A nanobody against a helix-turn-helix domain-containing protein

The target was a helix-turn-helix domain-containing protein from Gammaproteobacteria.

Target sequence: MNVRESSLIAYDTLKTADLGRQEKQVLAGVALLIRTGQHTDGWVSRRQIAQLTGLETSTVAARTNSLIAAHRLVESEELTPCPVTGRNVHKVGLPASGGRAAA

Starting nanobody, numbered sequentially along the chain: QVQLQESGGGLVQPGGSLRLSCIASGRTDSILVLGWFRQVPGKERTFVSGIFWVNDFTYYVNSVKGRFTISRDRAKNTVYLQMNSLKPEDTAVYYCAALYDVSAGFYWGQGTQVTVSS

The two are predicted to dock like this:
């Protein structure tokens, strides 16, 4: 690890330090789902997050709402099938890189 | 702020076992997820398994589920990947990876080679 990388890691750590414990888990879950290919155009369902993180579905719902309000997640305009339940749902994604709605 | 050092790779026959270790040092209290990726030459690194730092919940890709086990030793600040029933398709460089910030991606160790060959 060089000095510049150490500074970037410290900066990133401070950015996530503002978040509650469960909010961090939800964000980590979204990033992991995207990185592992378990997404559609950057969109993931709340049920996928719950399965990956071990959090209760109601907890994921509340934390995603908080993160959307804080502009740390975006919610899709489209309803698309959840890969866990098969039901059409609004999905969530990370801002700017994977949170765009499909046209 | 975190330093990751993998060990435990090697050459084994199909059906064999290996145990990978990843020692984390530095500021480990801010880690969100610590886990393992693997990479074959010419391909992207792919996720294998991870452990959520706050609640120790574990996750595995389907291709290793039931064969690989991730665990944590809090006293040694070490994460392990126990790999059983190894197959030739498990041959890869295995990287320990830490997630601090969802937008920055993963922080990586140096990698350890695992080769499963007759």
């Amino acid at each position: 690890m060089n000095v510049r990388e150490s500074s970037l890691i410290a900066y990133d750590t401070l950015k996530t330090a503002d978040l509650g414990r469960q909010e961090k888990q939800v964000l980590a879950g979204v990033a992991l789902l995207i990185r592992t290919g378990q997404h559609t155009d950057g969109w993931v369902s709340r049920r996928q997050i719950a399965q990956l993180t071990g959090l209760e579905t109601s907890t994921v719902a509340a934390r995603t709402n908080s993160l959307i309000a804080a502009h740390r997640l975006v919610e899709s305009e489209e309803l698309t099938p959840c890969p866990v339940t098969g039901r059409n749902v609004h999905k969530v994604g990370l801002p700017a890189s994977g949170g765009r709605a499909a046209a | 702020q975190v330093q990751l050092q993998e060990s435990g790779g090697g050459l084994v026959q199909p059906g064999g076992s290996l145990r990978l270790s990843c020692i984390a040092s530095g500021r480990t209290d801010s880690i969100l997820v610590l886990g393992w990726f693997r990479q074959v030459p010419g391909k992207e690194r792919t996720f294998v398994s991870g452990i959520f730092w706050v609640n120790d919940f574990t996750y595995y890709v389907n291709s290793v589920k039931g064969r690989f086990t991730i665990s944590r030793d809090r006293a040694k600040n070490t994460v392990y990947l126990q790999m059983n029933s190894l197959k030739p398709e498990d041959t890869a460089v295995y990287y320990c990876a830490a997630l601090y910030d969802v937008s920055a991606g993963f922080y990586w160790g140096q990698g350890t080679q695992v080769t499963v060959s007759s």

None of these binders was made or tested, and all structures and effects on binding are computed predictions.

The first mutant combined L99T and Y100W in CDR3. With the starting design as the baseline, the pair sharply lowered predicted affinity. The binder's Leu99 had rested against target Ala28, while Tyr100 only grazed target Thr13 and Thr16. The mutant could not be placed reliably on the target, so there were no new contacts to explain the loss.

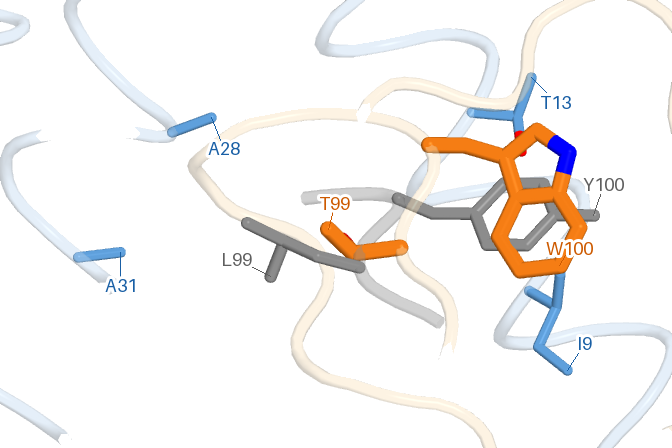
Y100W and L99T, overlaid on the earlier pose near target Ile9, Thr13, Ala28 and Ala31, with old side chains gray, new ones orange and target residues blue. These views use one predicted model apiece and draw its polar contacts as dashes; the text goes by what most predictions agree on, which may be fewer bonds.

In the mutant with S30Y in CDR1 and V54W in CDR2, the binder's modelled hold was weaker. Position 30 merely brushed target Thr13 either way. Val54 had nestled against target Arg21 and Gln25, with a backbone hydrogen bond to Arg21, and tryptophan kept only the Gln25 contact. The indole may have been too bulky to let the loop approach closely.

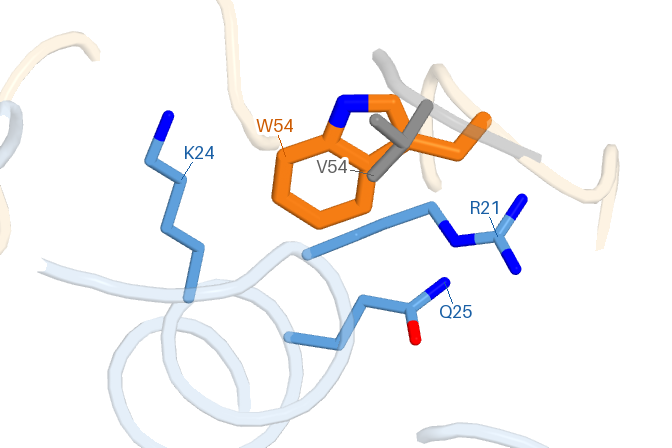
V54W beside target Arg21, Lys24 and Gln25.

With F57G in CDR2 and V102T in CDR3, predicted binding was weaker than for the running best, still the starting design. The binder's Phe57 had covered target Leu52, Thr53 and Gly54, and glycine made no lasting contact. Thr102 kept valine's neighbors, target Leu27, Ala31 and Leu94, but brought a hydroxyl into nonpolar surroundings. Either change could have been costly.

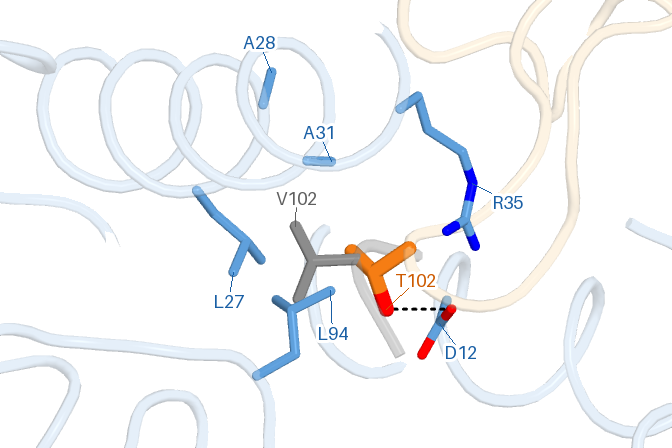
V102T among target Leu27, Ala28, Ala31 and Leu94.

Relative to the running best, F57R in CDR2 with A104L and F106W in CDR3 made the computed interaction much stronger. Where phenylalanine had simply lain on the surface, Arg57 hydrogen-bonded to the backbone of target Gln51, Leu52 and Thr53, at a helix end where free carbonyls would suit a positive donor. Ala104 had hardly reached the target, but leucine met its Leu27 and Leu94. Trp106 kept the contact with target Arg35 and added target Leu32.

The binder also resettled. Its Asp101 left the like-charged target Asp12 and gained a backbone hydrogen bond to target Arg72, its Arg45 gained one to target Arg35, and its Val102 withdrew from target Leu27 and Ala31. All three mutations were carried forward.

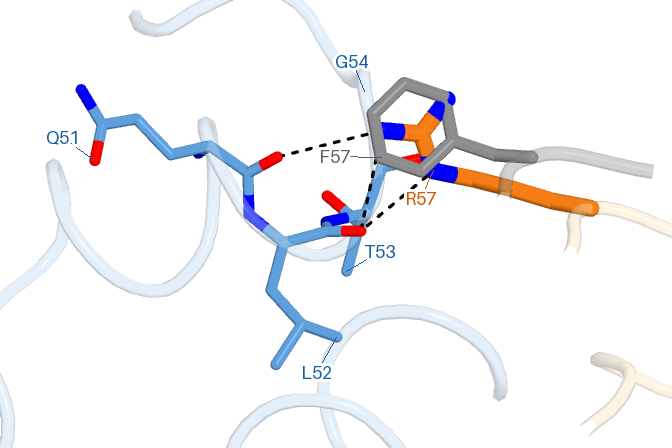
F57R beside target Gln51, Leu52, Thr53 and Gly54.

F52S and Y59F, both in CDR2, yielded a binder predicted to grip far less firmly than the new running best. The binder's Phe52 had spanned target Ala28, Leu32, Leu52 and Thr53, and serine left that largely nonpolar patch. Phe59 lay against target Leu32 and Leu52 but lacked the hydroxyl that had bonded to target Gln38. The binder moved, and its Arg57 lost the bond to target Thr53.

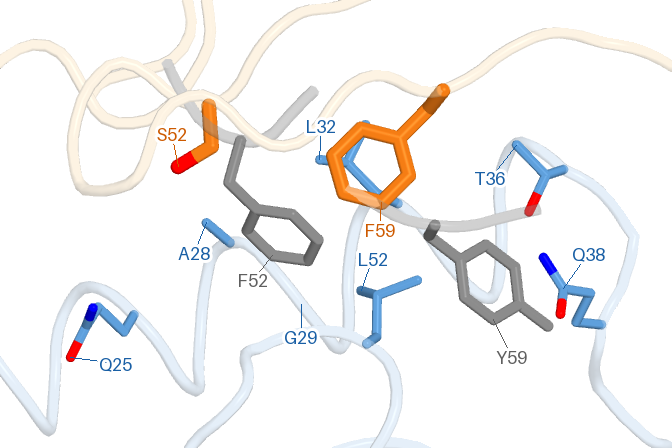
F52S and Y59F near target Ala28, Leu32, Gln38 and Leu52.

L32F in CDR1, together with R57T and Y59G, was estimated to diminish binding greatly. The binder's Leu32 had fitted against target Lys24, Leu27 and Ala28, while Arg57 and Tyr59 had supplied hydrogen bonds on the CDR2 side. No dependable complex emerged. Threonine and glycine probably lacked the reach for those bonds, though the bulkier Phe32 may have contributed too.

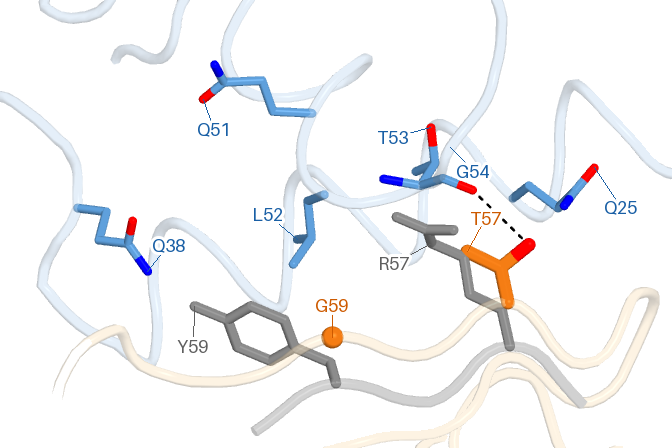
R57T and Y59G near target Gln38, Gln51, Leu52 and Thr53.

Against the running best, F52I and L104A lowered predicted affinity. Ile52 held on to target Ala28 and Leu32 but not Leu52 or Thr53. Ala104 gave up target Leu27 and Leu94 and only skimmed Asp12. The binder took up a different position, without the bond from its Tyr59 to target Gln38, and reduced nonpolar burial seemed a likely cause of the decline.

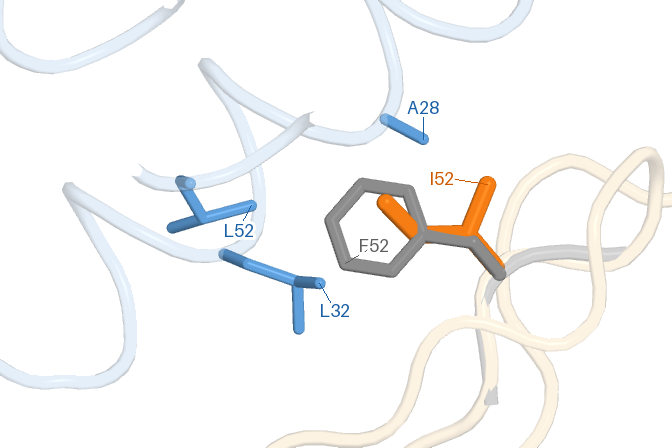
F52I near target Ala28, Leu32 and Leu52, with the old binder overlaid on the new pose.

In the F52W and V54R mutant, the modelled hold was much weaker. Trp52 made broad contact from target Gln25 to Thr53 and bonded to the backbone of target Leu52. Arg54, however, traded valine's snug fit and backbone bond for a positive charge close to target Arg21. Repulsion was a plausible culprit, but the larger ring could also have displaced the binder.

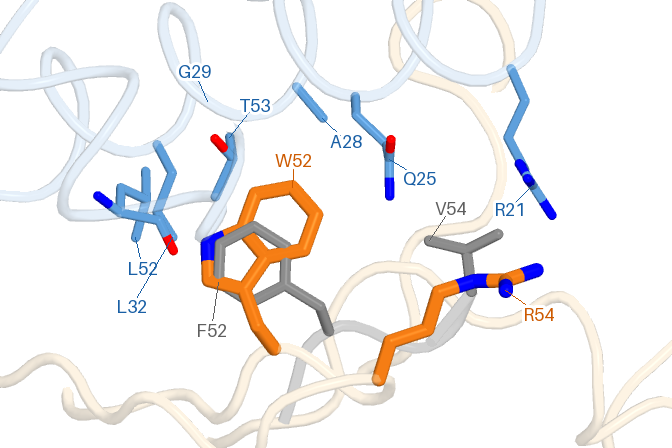
F52W and V54R near target Arg21, Gln25, Ala28 and Leu52.

With F52I and V54A in place, predicted binding was about the same as for the running best. Ile52 touched target Gln25, Ala28, Leu32 and Thr53, and Ala54 preserved the backbone bond to target Arg21 that tryptophan and arginine had lost. Since isoleucine was tolerated here, L104A became the likelier cause of the earlier F52I mutant's decline. Neither mutation was kept.

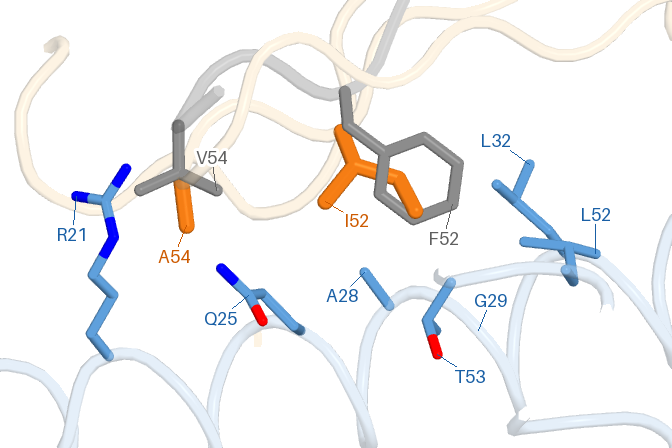
F52I and V54A near target Arg21, Gln25, Ala28, Leu32 and Thr53.

Relative to the running best, R57H, D101W and W106K made the computed interaction far weaker. They removed the arginine that bonded to the target's backbone, the aspartate that formed a salt bridge with target Lys24, and the tryptophan lying against target Leu32 and Arg35. A lysine near Arg35 might also be repelled, but without a credible model of the complex the effects could not be separated.

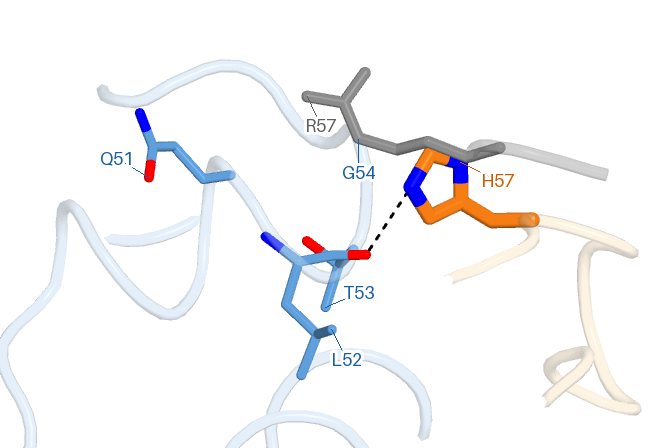
R57H beside target Gln51, Leu52, Thr53 and Gly54.

L104A and W106F yielded a binder expected to grip much less firmly. Ala104 lost target Leu27 and Leu94, and Phe106 kept target Arg35 but lost target Leu32. As the binder shifted, its Val54 also lost the bond to target Arg21. This mutant was the starting design plus F57R alone, so the arginine by itself did not account for the earlier predicted gain.

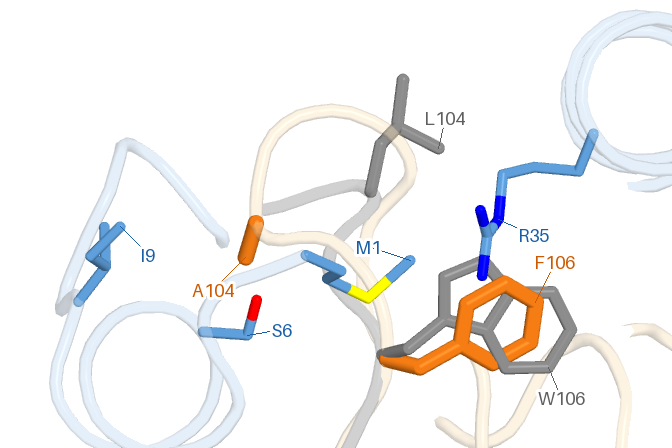
W106F and L104A with target Met1, Ser6, Ile9 and Arg35, the old binder overlaid on the new pose.

The model estimated that F52L and V102I greatly diminished binding. The binder's Leu52 reached only target Gln25, abandoning the patch that phenylalanine had covered. Position 102 stayed marginal near target Arg72 with either side chain. Given that isoleucine could serve at position 52, shape probably mattered there as well as hydrophobicity.

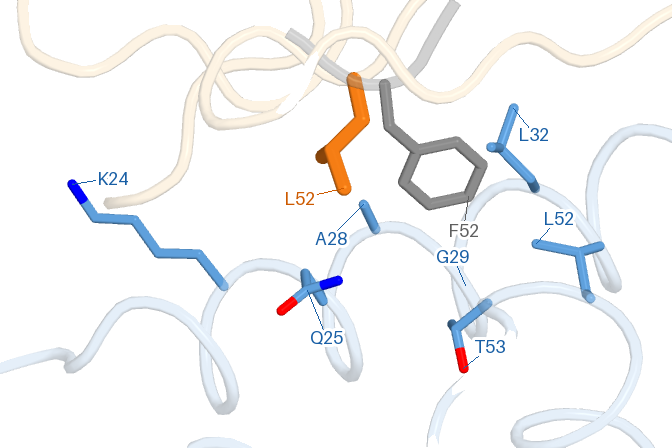
F52L near target Gln25, Ala28, Leu32, Leu52 and Thr53.

Measured against the running best in the model, F52Y and L99P sharply lowered affinity. The binder's Phe52 had occupied the patch around target Ala28, and its Leu99 now rested on target Ala31. The mutant's placement was too uncertain to interpret. Proline may have distorted the base of CDR3, and the added hydroxyl may have fitted poorly.

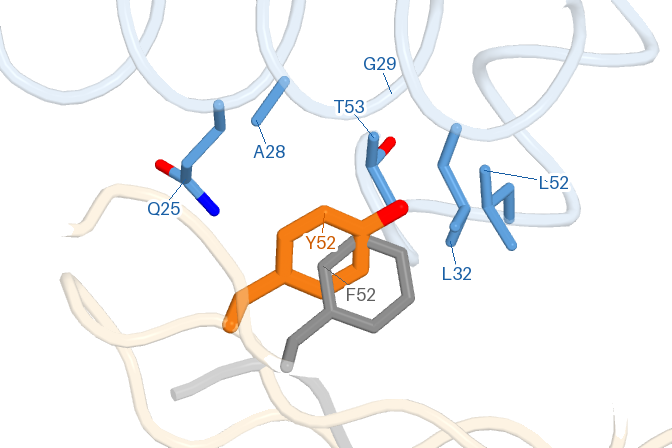
F52Y near target Ala28, Gly29, Leu32 and Leu52.

In the Y59D and L99E mutant, the predicted hold was far weaker. Tyr59 had lain against target Leu52 and bonded to Gln38, and Leu99 had contacted target Ala31. The model found no convincing way to dock this binder. Both mutations put carboxylates where nonpolar surfaces had met, which would probably be costly to bury.

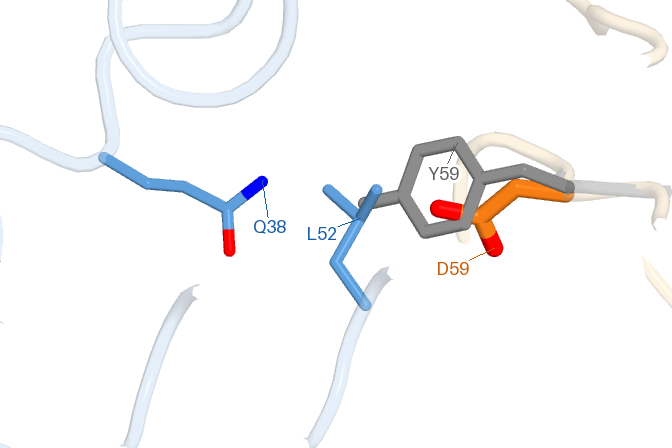
Y59D, overlaid on the earlier pose beside target Gln38 and Leu52.

With N55D in CDR2 and S103D in CDR3, predicted binding was stronger than for the running best. Asn55 had only grazed target Gln25, whereas aspartate settled against it and formed a hydrogen bond, and the binder's Phe52 reached Gln25 too. Position 103 made no persistent contact before or after. The contacts pointed to Asp55, though it was not tried alone, and both mutations were carried forward.

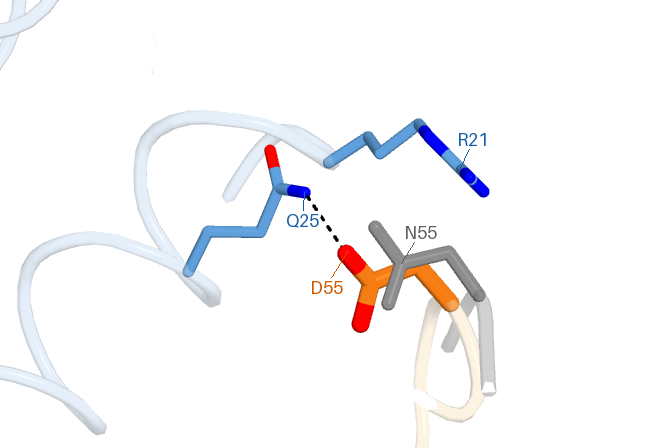
N55D beside target Arg21 and Gln25.

Relative to this new running best, L32T and F52W made the computed interaction much weaker. The binder's Thr32 kept target Ala28 but lost Lys24 and Leu27. Trp52 again bonded to the backbone of target Leu52, while the binder's Val54 lost its bond to target Arg21. That bond was missing in both Trp52 mutants, suggesting that the ring might crowd the loop.

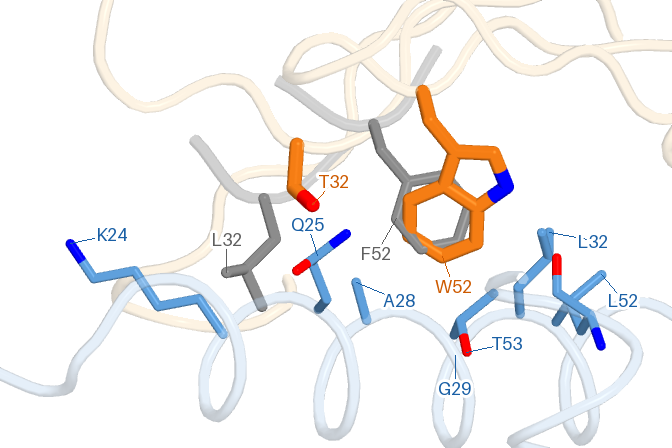
F52W and L32T near target Lys24, Ala28, Gly29 and Leu52.

F52I, V54A and L99F yielded a binder predicted to grip about as firmly as the running best. Ile52 retained only target Ala28 and Leu32, and Ala54 only the backbone bond to target Arg21. Phe99 extended beyond target Ala31 to Leu94, although the binder shifted and its Leu104 lost that same residue. Gains and losses may have cancelled, and the mutant was set aside.

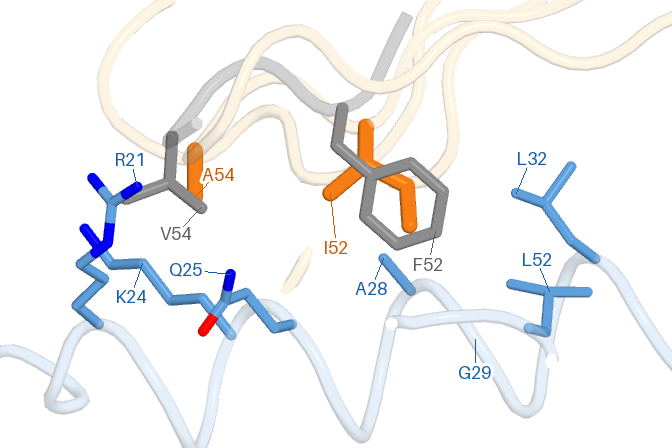
F52I and V54A near target Arg21, Gln25, Ala28 and Leu32.

L34M in CDR1 with L99F was estimated to boost binding. Phe99 again bridged target Ala31 and Leu94, where leucine had reached only Ala31, and the larger ring plausibly filled this nonpolar area better. Position 34 made no sustained target contact with either residue, so any effect was presumably indirect. Nearby, the binder's Val54 picked up target Lys24. Both mutations were carried forward.

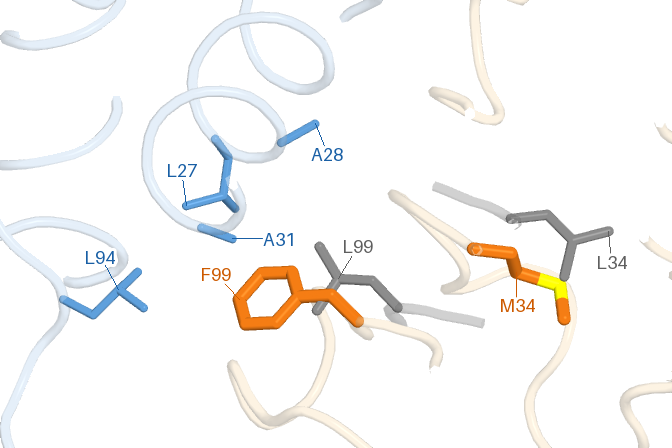
L99F and L34M, with target Leu27, Ala28, Ala31 and Leu94.

With that mutant as the baseline, F52Y and D103E greatly lowered predicted affinity. Tyr52 kept target Ala28 and Leu32, added Thr53 and bonded to the backbone of Gly29, while the binder's framework Phe47 lost target Leu32. Position 103 remained out of contact. These modest changes did not explain so large a drop.

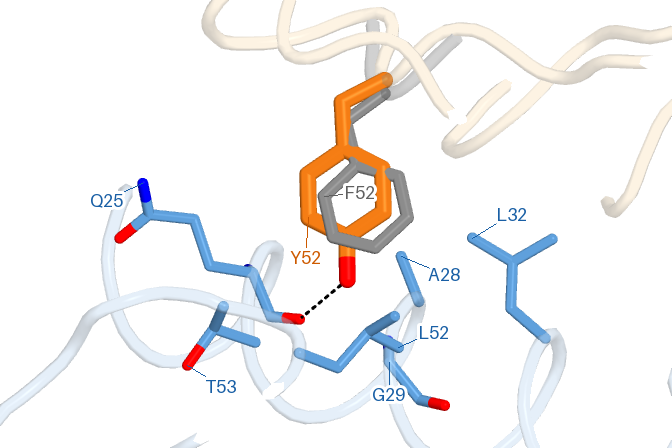
F52Y near target Ala28, Gly29, Leu32 and Thr53.

The best design overall carried L34M, N55D, F57R, L99F, S103D, A104L and F106W. It was predicted to bind far better than the starting nanobody, with a confidently modelled interface.

Final sequence: QVQLQESGGGLVQPGGSLRLSCIASGRTDSILVMGWFRQVPGKERTFVSGIFWVDDRTYYVNSVKGRFTISRDRAKNTVYLQMNSLKPEDTAVYYCAAFYDVDLGWYWGQGTQVTVSS

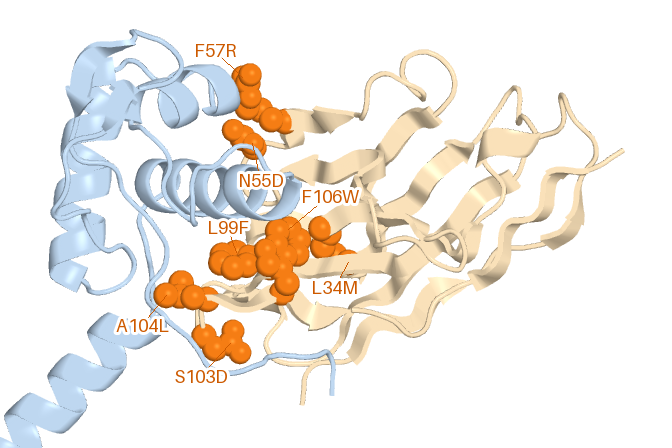
The final complex, with the target pale blue, the binder pale orange and side chains that differ from the start as orange spheres.

For this target, the predictions favored nonpolar coverage of the helix running from Lys24 to Arg35 and of the nearby Leu94 and Pro95. On the binder, that meant leucine at 32, phenylalanine at 52, and large hydrophobic residues in CDR3: Phe99 against target Ala31 and Leu94, Leu104 against target Leu27 and Pro95, and Trp106 against target Ala31, Leu32 and Arg35. Framework Phe37, Phe47 and Trp108 extended this surface. Around it, the models favored polar anchors from CDR2: valine or alanine at 54 with its backbone bonded to target Arg21, aspartate at 55 for target Gln25, and Arg57 and Tyr59 for the backbone around target Leu52.

The predictions disfavored bulky or positive residues at binder position 54, polar residues or proline at 99, and shrinking 59, 104 or 106. At 52, isoleucine was tolerated alongside Ala54, but mutants with serine, leucine, tyrosine or tryptophan all fared much worse, even when they added a hydrogen bond. Because every mutant combined mutations, these preferences for individual positions remain inferences.